Researcher: A loop glutamate stands out at this site, met by several binder side chains at once. The target is an RNA-binding protein from a Planctomycetota bacterium, and the binder is a nanobody.

Target sequence: MAGSNEISRRDGLTLAQAVKAAGLAETGGQGKFIIREGQIRVNGVPETKPGAQLKVGDRIAMDGEPEWIVTE

Starting nanobody: QVQLVESGGGVVQPGRSLRLSCAASGSTSGIIRMGWYRQAPGKQRELVASISGSGSSTNYADSVKGRFTISRDNSKNTMYLQMNSLKPEDTAVYYCYAYQLLQAGGTYTGLERYWGQGTQVTVSS

This is the structural model for those sequences.
């Protein structure tokens, strides 16, 4: 892994929120579209539901970007 | 369609600096992310740095943090990578990339990724 990138789960974190927090999308609408297109993997598997709840330790990836890890 | 052209590569001694540029041309609206990869001979391509379309969010590989700075000039559709304190390990072809979110009639219709042709950076004594 080329970099250390973390997103805090806090009181809950959806994939759409994580994608925006990581800067992979500038708006919620962009993020939801990117997710629905299958461009985001969670733990190596494409996840197409923007509302998918993330757990501590989940790894989020998009081609061409560093992998992000969900933390507490 | 977006075309990406890199420039600024060269041969330099360790400890020196280079500034890479990536100029985007064509239909450039909707670029949501740009960045730099590098690839050394016999190695996997790796992310170096990336920046959001607005310029407000940056990411860096651990190996370059504190030495490289990515930035954007949105008025020129140009992204820069300032590379300081260069090491022999930074020797690679550096490629820029961009993600473009396509729209028609106010509706998103696709996500396109574009690559430049690459520019060689060689750091050696």
């Amino acid at each position: 892994m080329a970099g250390s990138n973390e997103i805090s789960r806090r009181d809950g974190l959806t994939l759409a929120q994580a994608v925006k927090a990581a800067g992979l999308a500038e708006t919620g609408g962009q993020g939801k579209f990117i997710i629905r297109e299958g461009q985001i993997r969670v733990n190596g598997v494409p996840e197409t539901k923007p509302g998918a709840q993330l757990k501590v330790g989940d790894r989020i990836a998009m081609d061409g970007e560093p992998e992000w890890i969900v933390t507490e | 369609q977006v075309q990406l052209v890199e420039s600024g590569g060269g041969v330099v001694q360790p400890g020196r600096s280079l500034r890479l540029s990536c100029a985007a041309s064509g239909s450039t609206s909707g670029i949501i992310r740009m960045g730099w990869y590098r690839q050394a001979p016999g190695k996997q391509r790796e992310l170096v740095a990336s920046i959001s379309g607005s310029g407000s969010s940056t990411n860096y590989a651990d190996s370059v943090k504190g030495r490289f700075t990515i930035s954007r000039d949105n008025s020129k559709n140009t992204m820069y990578l300032q590379m300081n304190s260069l090491k022999p390990e930074d020797t690679a072809v550096y490629y820029c990339y961009a993600y473009q979110l396509l729209q028609a009639g106010g509706t998103y219709t696709g996500l396109e990724r574009y690559w430049g042709q690459g520019t060689q950076v060689t750091v050696s004594s």

Modeller: That is target E65, numbering each chain sequentially rather than by an antibody scheme. All structures and binding outcomes here are predictions, with no measurements behind them.

Researcher: Binder G53, in CDR2, only grazes target E26. True or false: G53Y favors binding over the starting design.

Modeller: False; predicted binding is about the same, so the start remains the incumbent. Y53 hydrogen-bonds to E26 through its backbone, suggesting the ring adds little.

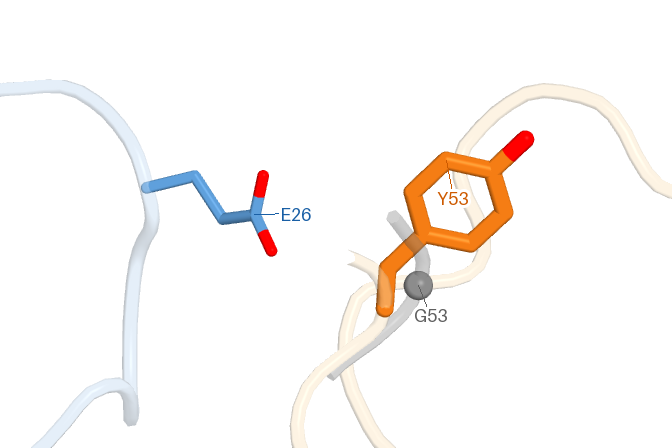
G53Y beside target E26, with the old side chain gray, the new one orange and target residues blue. Each close-up shows one of several predicted models, with close polar atoms joined by dashes; some don't hold up in repeat predictions, and the text doesn't count them.

Researcher: Binder Y97, in CDR3, rests against target G64 and hydrogen-bonds to its backbone and to E65. Is Y97K predicted to improve on the incumbent?

Modeller: Yes, an improvement, and it is kept. K97 only brushes target D63 and G64, though binder G53 and N59 gain hydrogen bonds elsewhere. A positive charge may suit this acidic loop, but the direct contacts don't explain the gain.

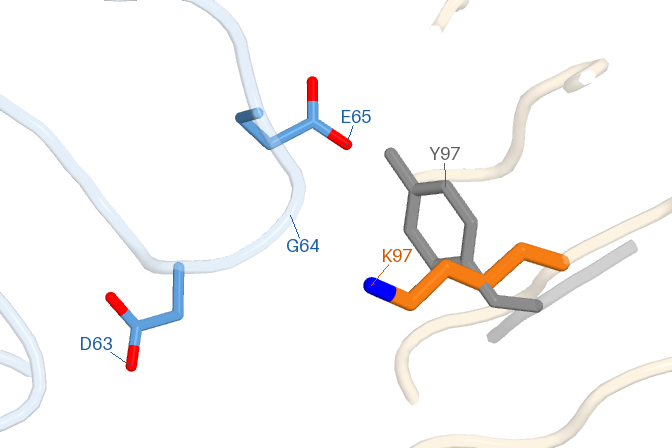
Y97K with target D63, G64 and E65.

Researcher: Binder T28, in CDR1, has no lasting target contact. Would T28I be worth keeping?

Modeller: Not especially; modelled binding barely changes, so T28 stays. Isoleucine also sits clear of the target, which probably explains the indifference.

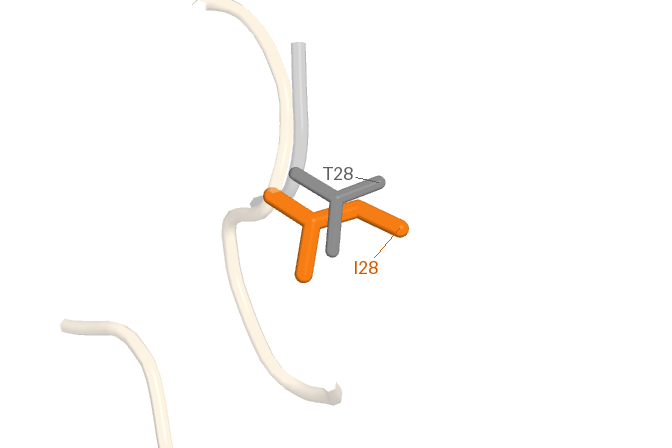
T28I, with no target residue near enough to draw.

Researcher: Binder Y99, in CDR3, lies against target M62 and E65, hydrogen-bonding to E65 and the D63 backbone. Would one anticipate weaker binding from Y99F?

Modeller: No, better binding is expected, and this candidate becomes the incumbent. F99 keeps the M62 contact without those hydrogen bonds, while binder L47, N59 and R113 gain packing. The spot may prefer a wholly nonpolar ring, since burying a hydroxyl costs its bonds to water.

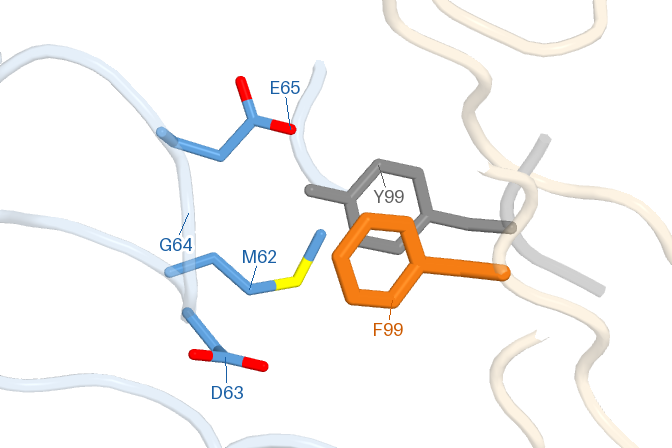
Y99F with target M62, D63, G64 and E65.

Researcher: Binder L101, in CDR3, leans on Q30 and F33 in a target helix. How would L101P change engagement?

Modeller: It weakens predicted engagement, so L101 stays. Proline retains F33 but loses Q30, probably because it reaches less far, and it may also constrain the loop.

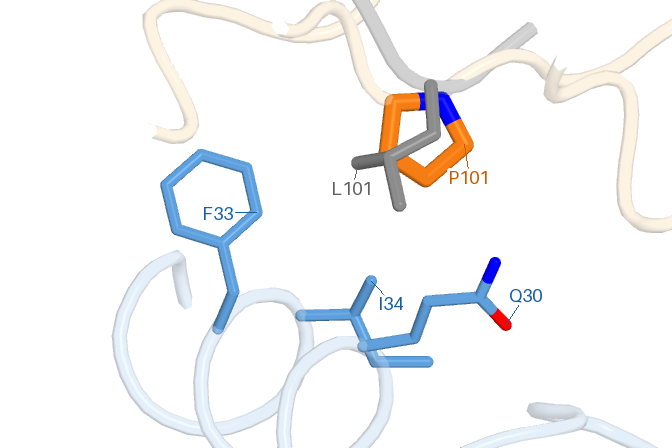
L101P with target Q30, F33 and I34.

Researcher: Binder L111, also in CDR3, sits against target Q39. What consequence does L111S have?

Modeller: Computed binding becomes stronger, and the substitution is carried forward. S111 hydrogen-bonds to target E37 and Q39, adding a backbone bond to E37, while binder F99 now reaches target I34 and Q39. A small hydroxyl side chain seems to suit this polar patch better than leucine.

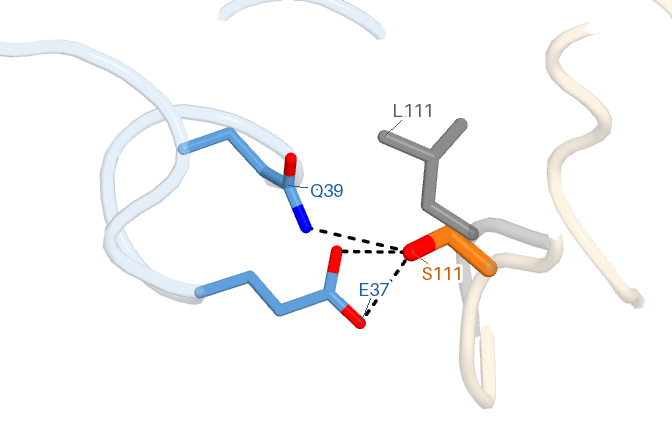
L111S with target E37 and Q39.

Researcher: Binder F99 now nestles among target I34, Q39 and M62. True or false: F99Q favors binding.

Modeller: False; it is predicted to disfavor binding greatly, and F99 stays. Glutamine hydrogen-bonds to Q39 but gives up I34 and M62. One polar bond apparently cannot replace that hydrophobic packing.

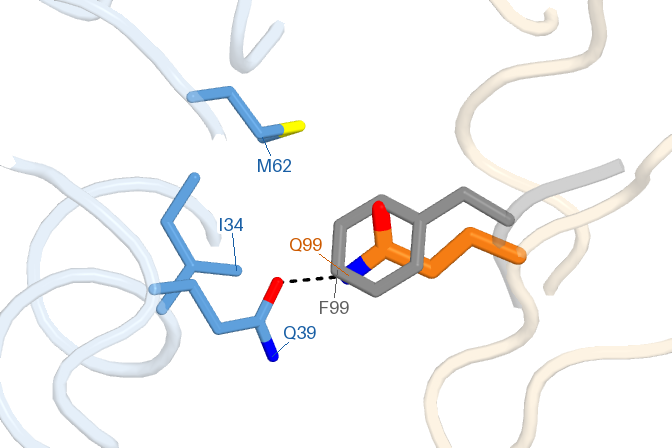
F99Q with target I34, Q39 and M62.

Researcher: Binder S54, in CDR2, hydrogen-bonds to target E26 through both backbone and side chain. Is S54P a predicted improvement?

Modeller: No, a step backward, and it is dropped. Proline touches E26 but makes neither bond. Having no backbone NH to offer the carboxylate is a likely cause.

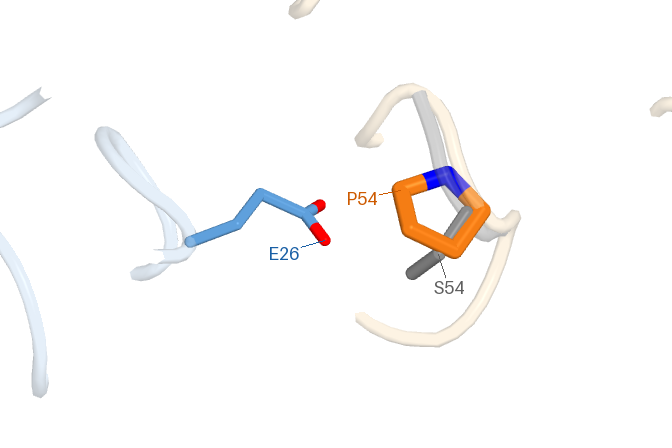
S54P beside target E26.

Researcher: Binder R33, in CDR1, forms a salt bridge with target E65, touches L24 and hydrogen-bonds to the G23 backbone. Would R33N be worth adopting?

Modeller: No, predicted binding declines. Asparagine preserves the G23 and L24 contacts but loses E65, which points to the value of arginine's reach and charge.

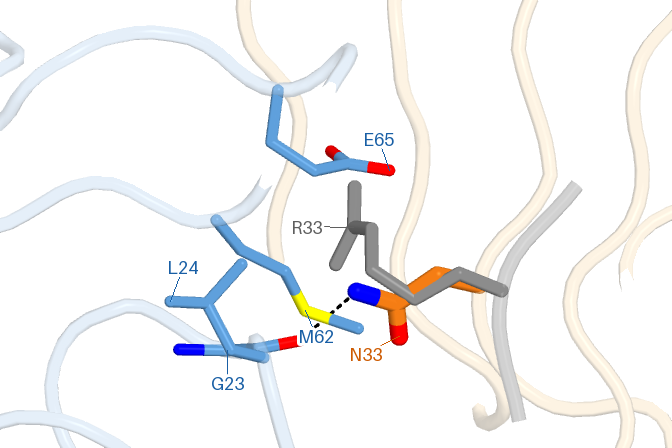
R33N with target G23, L24, M62 and E65.

Researcher: Returning to binder F99, against target I34, Q39 and M62, would one expect F99S to bind less well than the incumbent?

Modeller: Yes, much weaker binding is anticipated, so it is set aside. Serine makes no persistent target contact and probably leaves a cavity. Binder S111 and R113 each lose a hydrogen bond too.

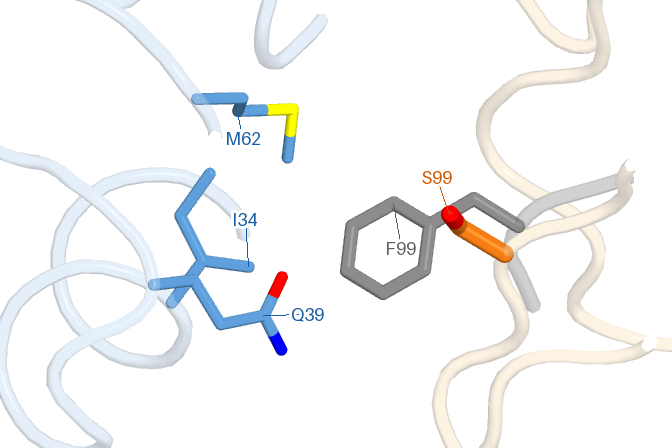
F99S with target I34, Q39 and M62.

Researcher: Binder K97 only skims target D63 and G64. How would the reversal, K97Y, change engagement?

Modeller: It leaves modelled engagement about unchanged, so K97 remains. Tyrosine regains its packing and hydrogen bond with G64. Lysine's earlier advantage may have depended on its surroundings, which have since changed at binder positions 99 and 111.

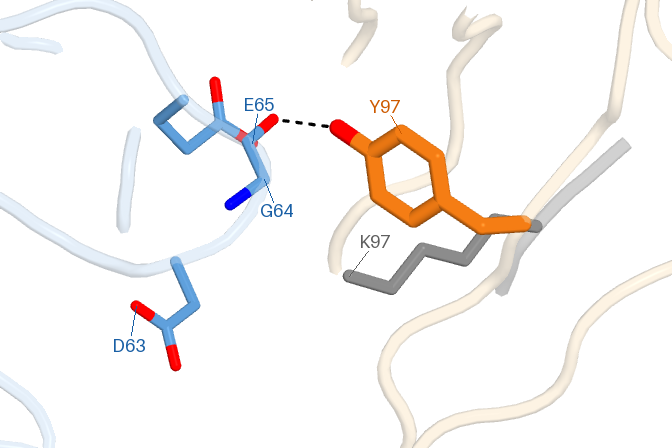
K97Y with target D63, G64 and E65.

Researcher: Binder S54 still has both hydrogen bonds to target E26. What does S54G do to binding?

Modeller: Essentially nothing, by prediction, and the incumbent stands. Glycine keeps only the backbone bond. Set beside the proline candidate, this suggests the backbone NH matters more than the hydroxyl.

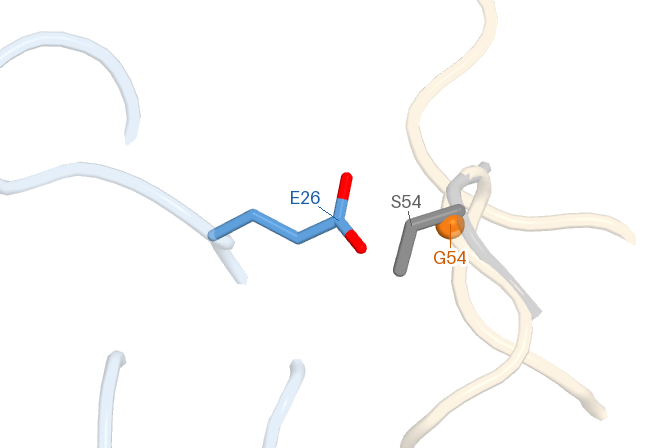
S54G beside target E26.

Researcher: F99L replaces the binder ring touching target I34, Q39 and M62 with a branched hydrocarbon. True or false: that favors binding.

Modeller: False; predicted binding falls, and F99 is retained. Leucine holds only M62, and binder Y37 loses its contacts with target G64. The setback is smaller than with glutamine or serine, so hydrophobicity seems to help, with the ring filling the space best.

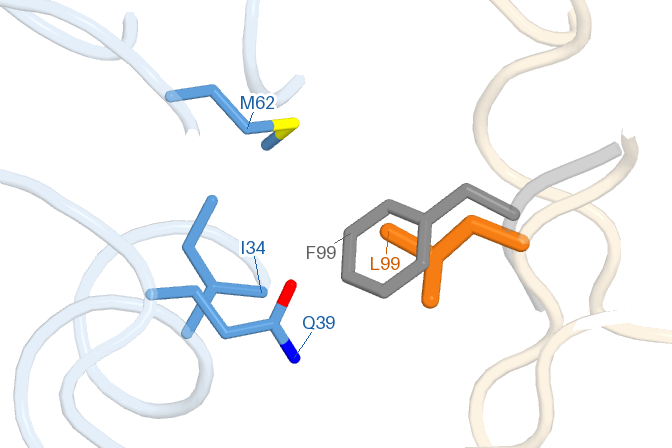
F99L with target I34, Q39 and M62.

Researcher: Binder I32, in CDR1, rests on target Q30. Is I32F predicted to beat the incumbent?

Modeller: No, it is a large step backward and is discarded. F32 touches target Q30, I34 and M62, but binder R33 loses packing against target E65, and binder Y37 loses target G64. The ring may crowd the patch that binder F99 occupies, shifting the interface.

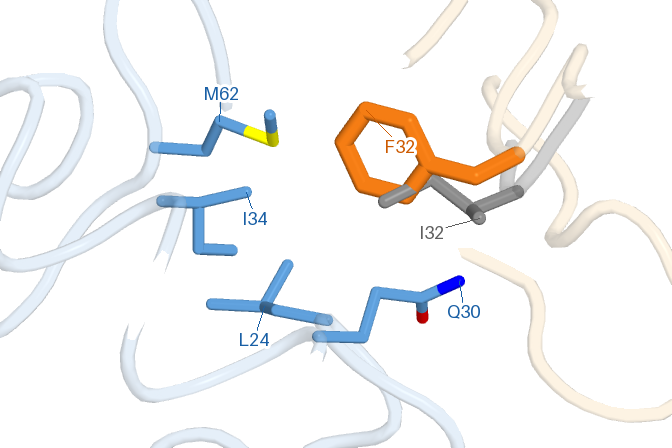
I32F with target L24, Q30, I34 and M62.

Researcher: At that same contact with target Q30, would I32N be worth keeping?

Modeller: No, computed binding declines with it. Asparagine only grazes target L24 and Q30. Both substitutions suggest this position needs a moderately sized nonpolar side chain.

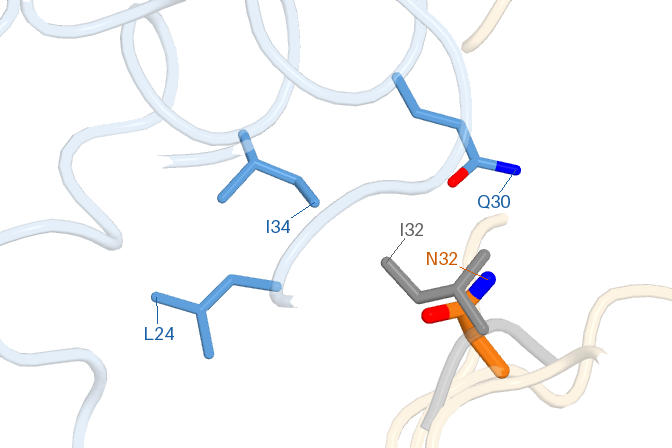
I32N with target L24, Q30 and I34.

Researcher: Binder G110, in CDR3, lightly touches target F33 and E37. Would one anticipate weaker binding from G110L?

Modeller: Yes, far weaker binding is expected, so glycine stays. Leucine merely brushes F33, while binder S111 loses its backbone bond to target E37 and its bond to Q39. Glycine's small size or backbone freedom probably lets the loop position S111.

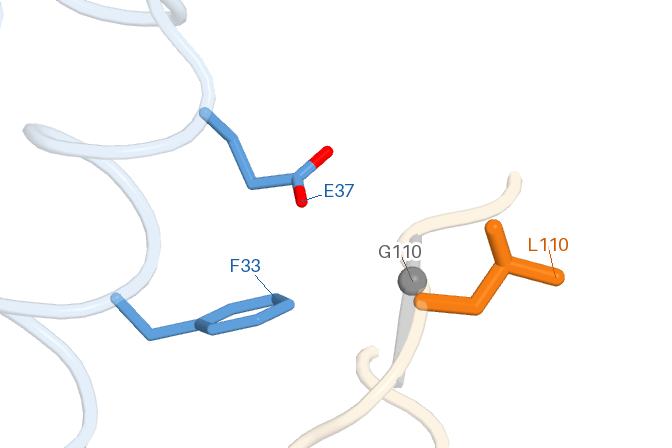
G110L with target F33 and E37.

Researcher: Which design comes out best overall?

Modeller: Y97K+Y99F+L111S, predicted to bind far better than the start, with a confidently modelled interface.

Final nanobody: QVQLVESGGGVVQPGRSLRLSCAASGSTSGIIRMGWYRQAPGKQRELVASISGSGSSTNYADSVKGRFTISRDNSKNTMYLQMNSLKPEDTAVYYCKAFQLLQAGGTYTGSERYWGQGTQVTVSS

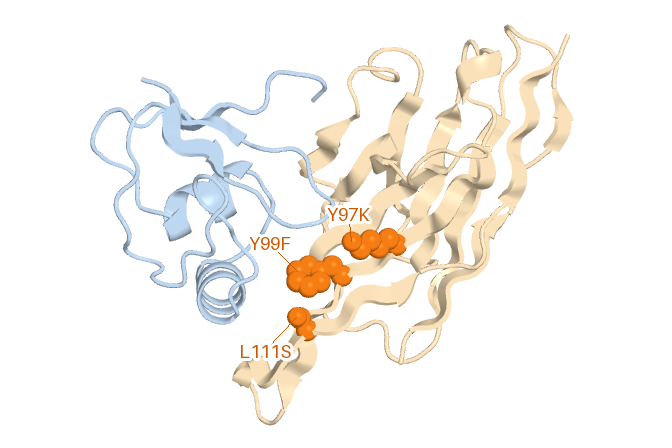
The final complex, with the target pale blue, the binder pale orange and side chains that differ from the start as orange spheres.

Researcher: What does this target want from a binder?

Modeller: The predictions favor phenylalanine at binder position 99 against target I34, Q39 and M62, and a small hydrogen-bonding residue at 111 for target E37 and Q39, with glycine just before it. They also favor arginine at 33 for target E65, medium-sized hydrophobic residues at 32 and 101 against the target helix, and a free backbone NH at 54 for target E26. Lysine and tyrosine serve about equally at 97 in the final setting.

They disfavor smaller or polar residues at 99, proline at 54 or 101, asparagine at 32 or 33, and added bulk at 32 or 110, where a larger side chain appears to cost contacts elsewhere.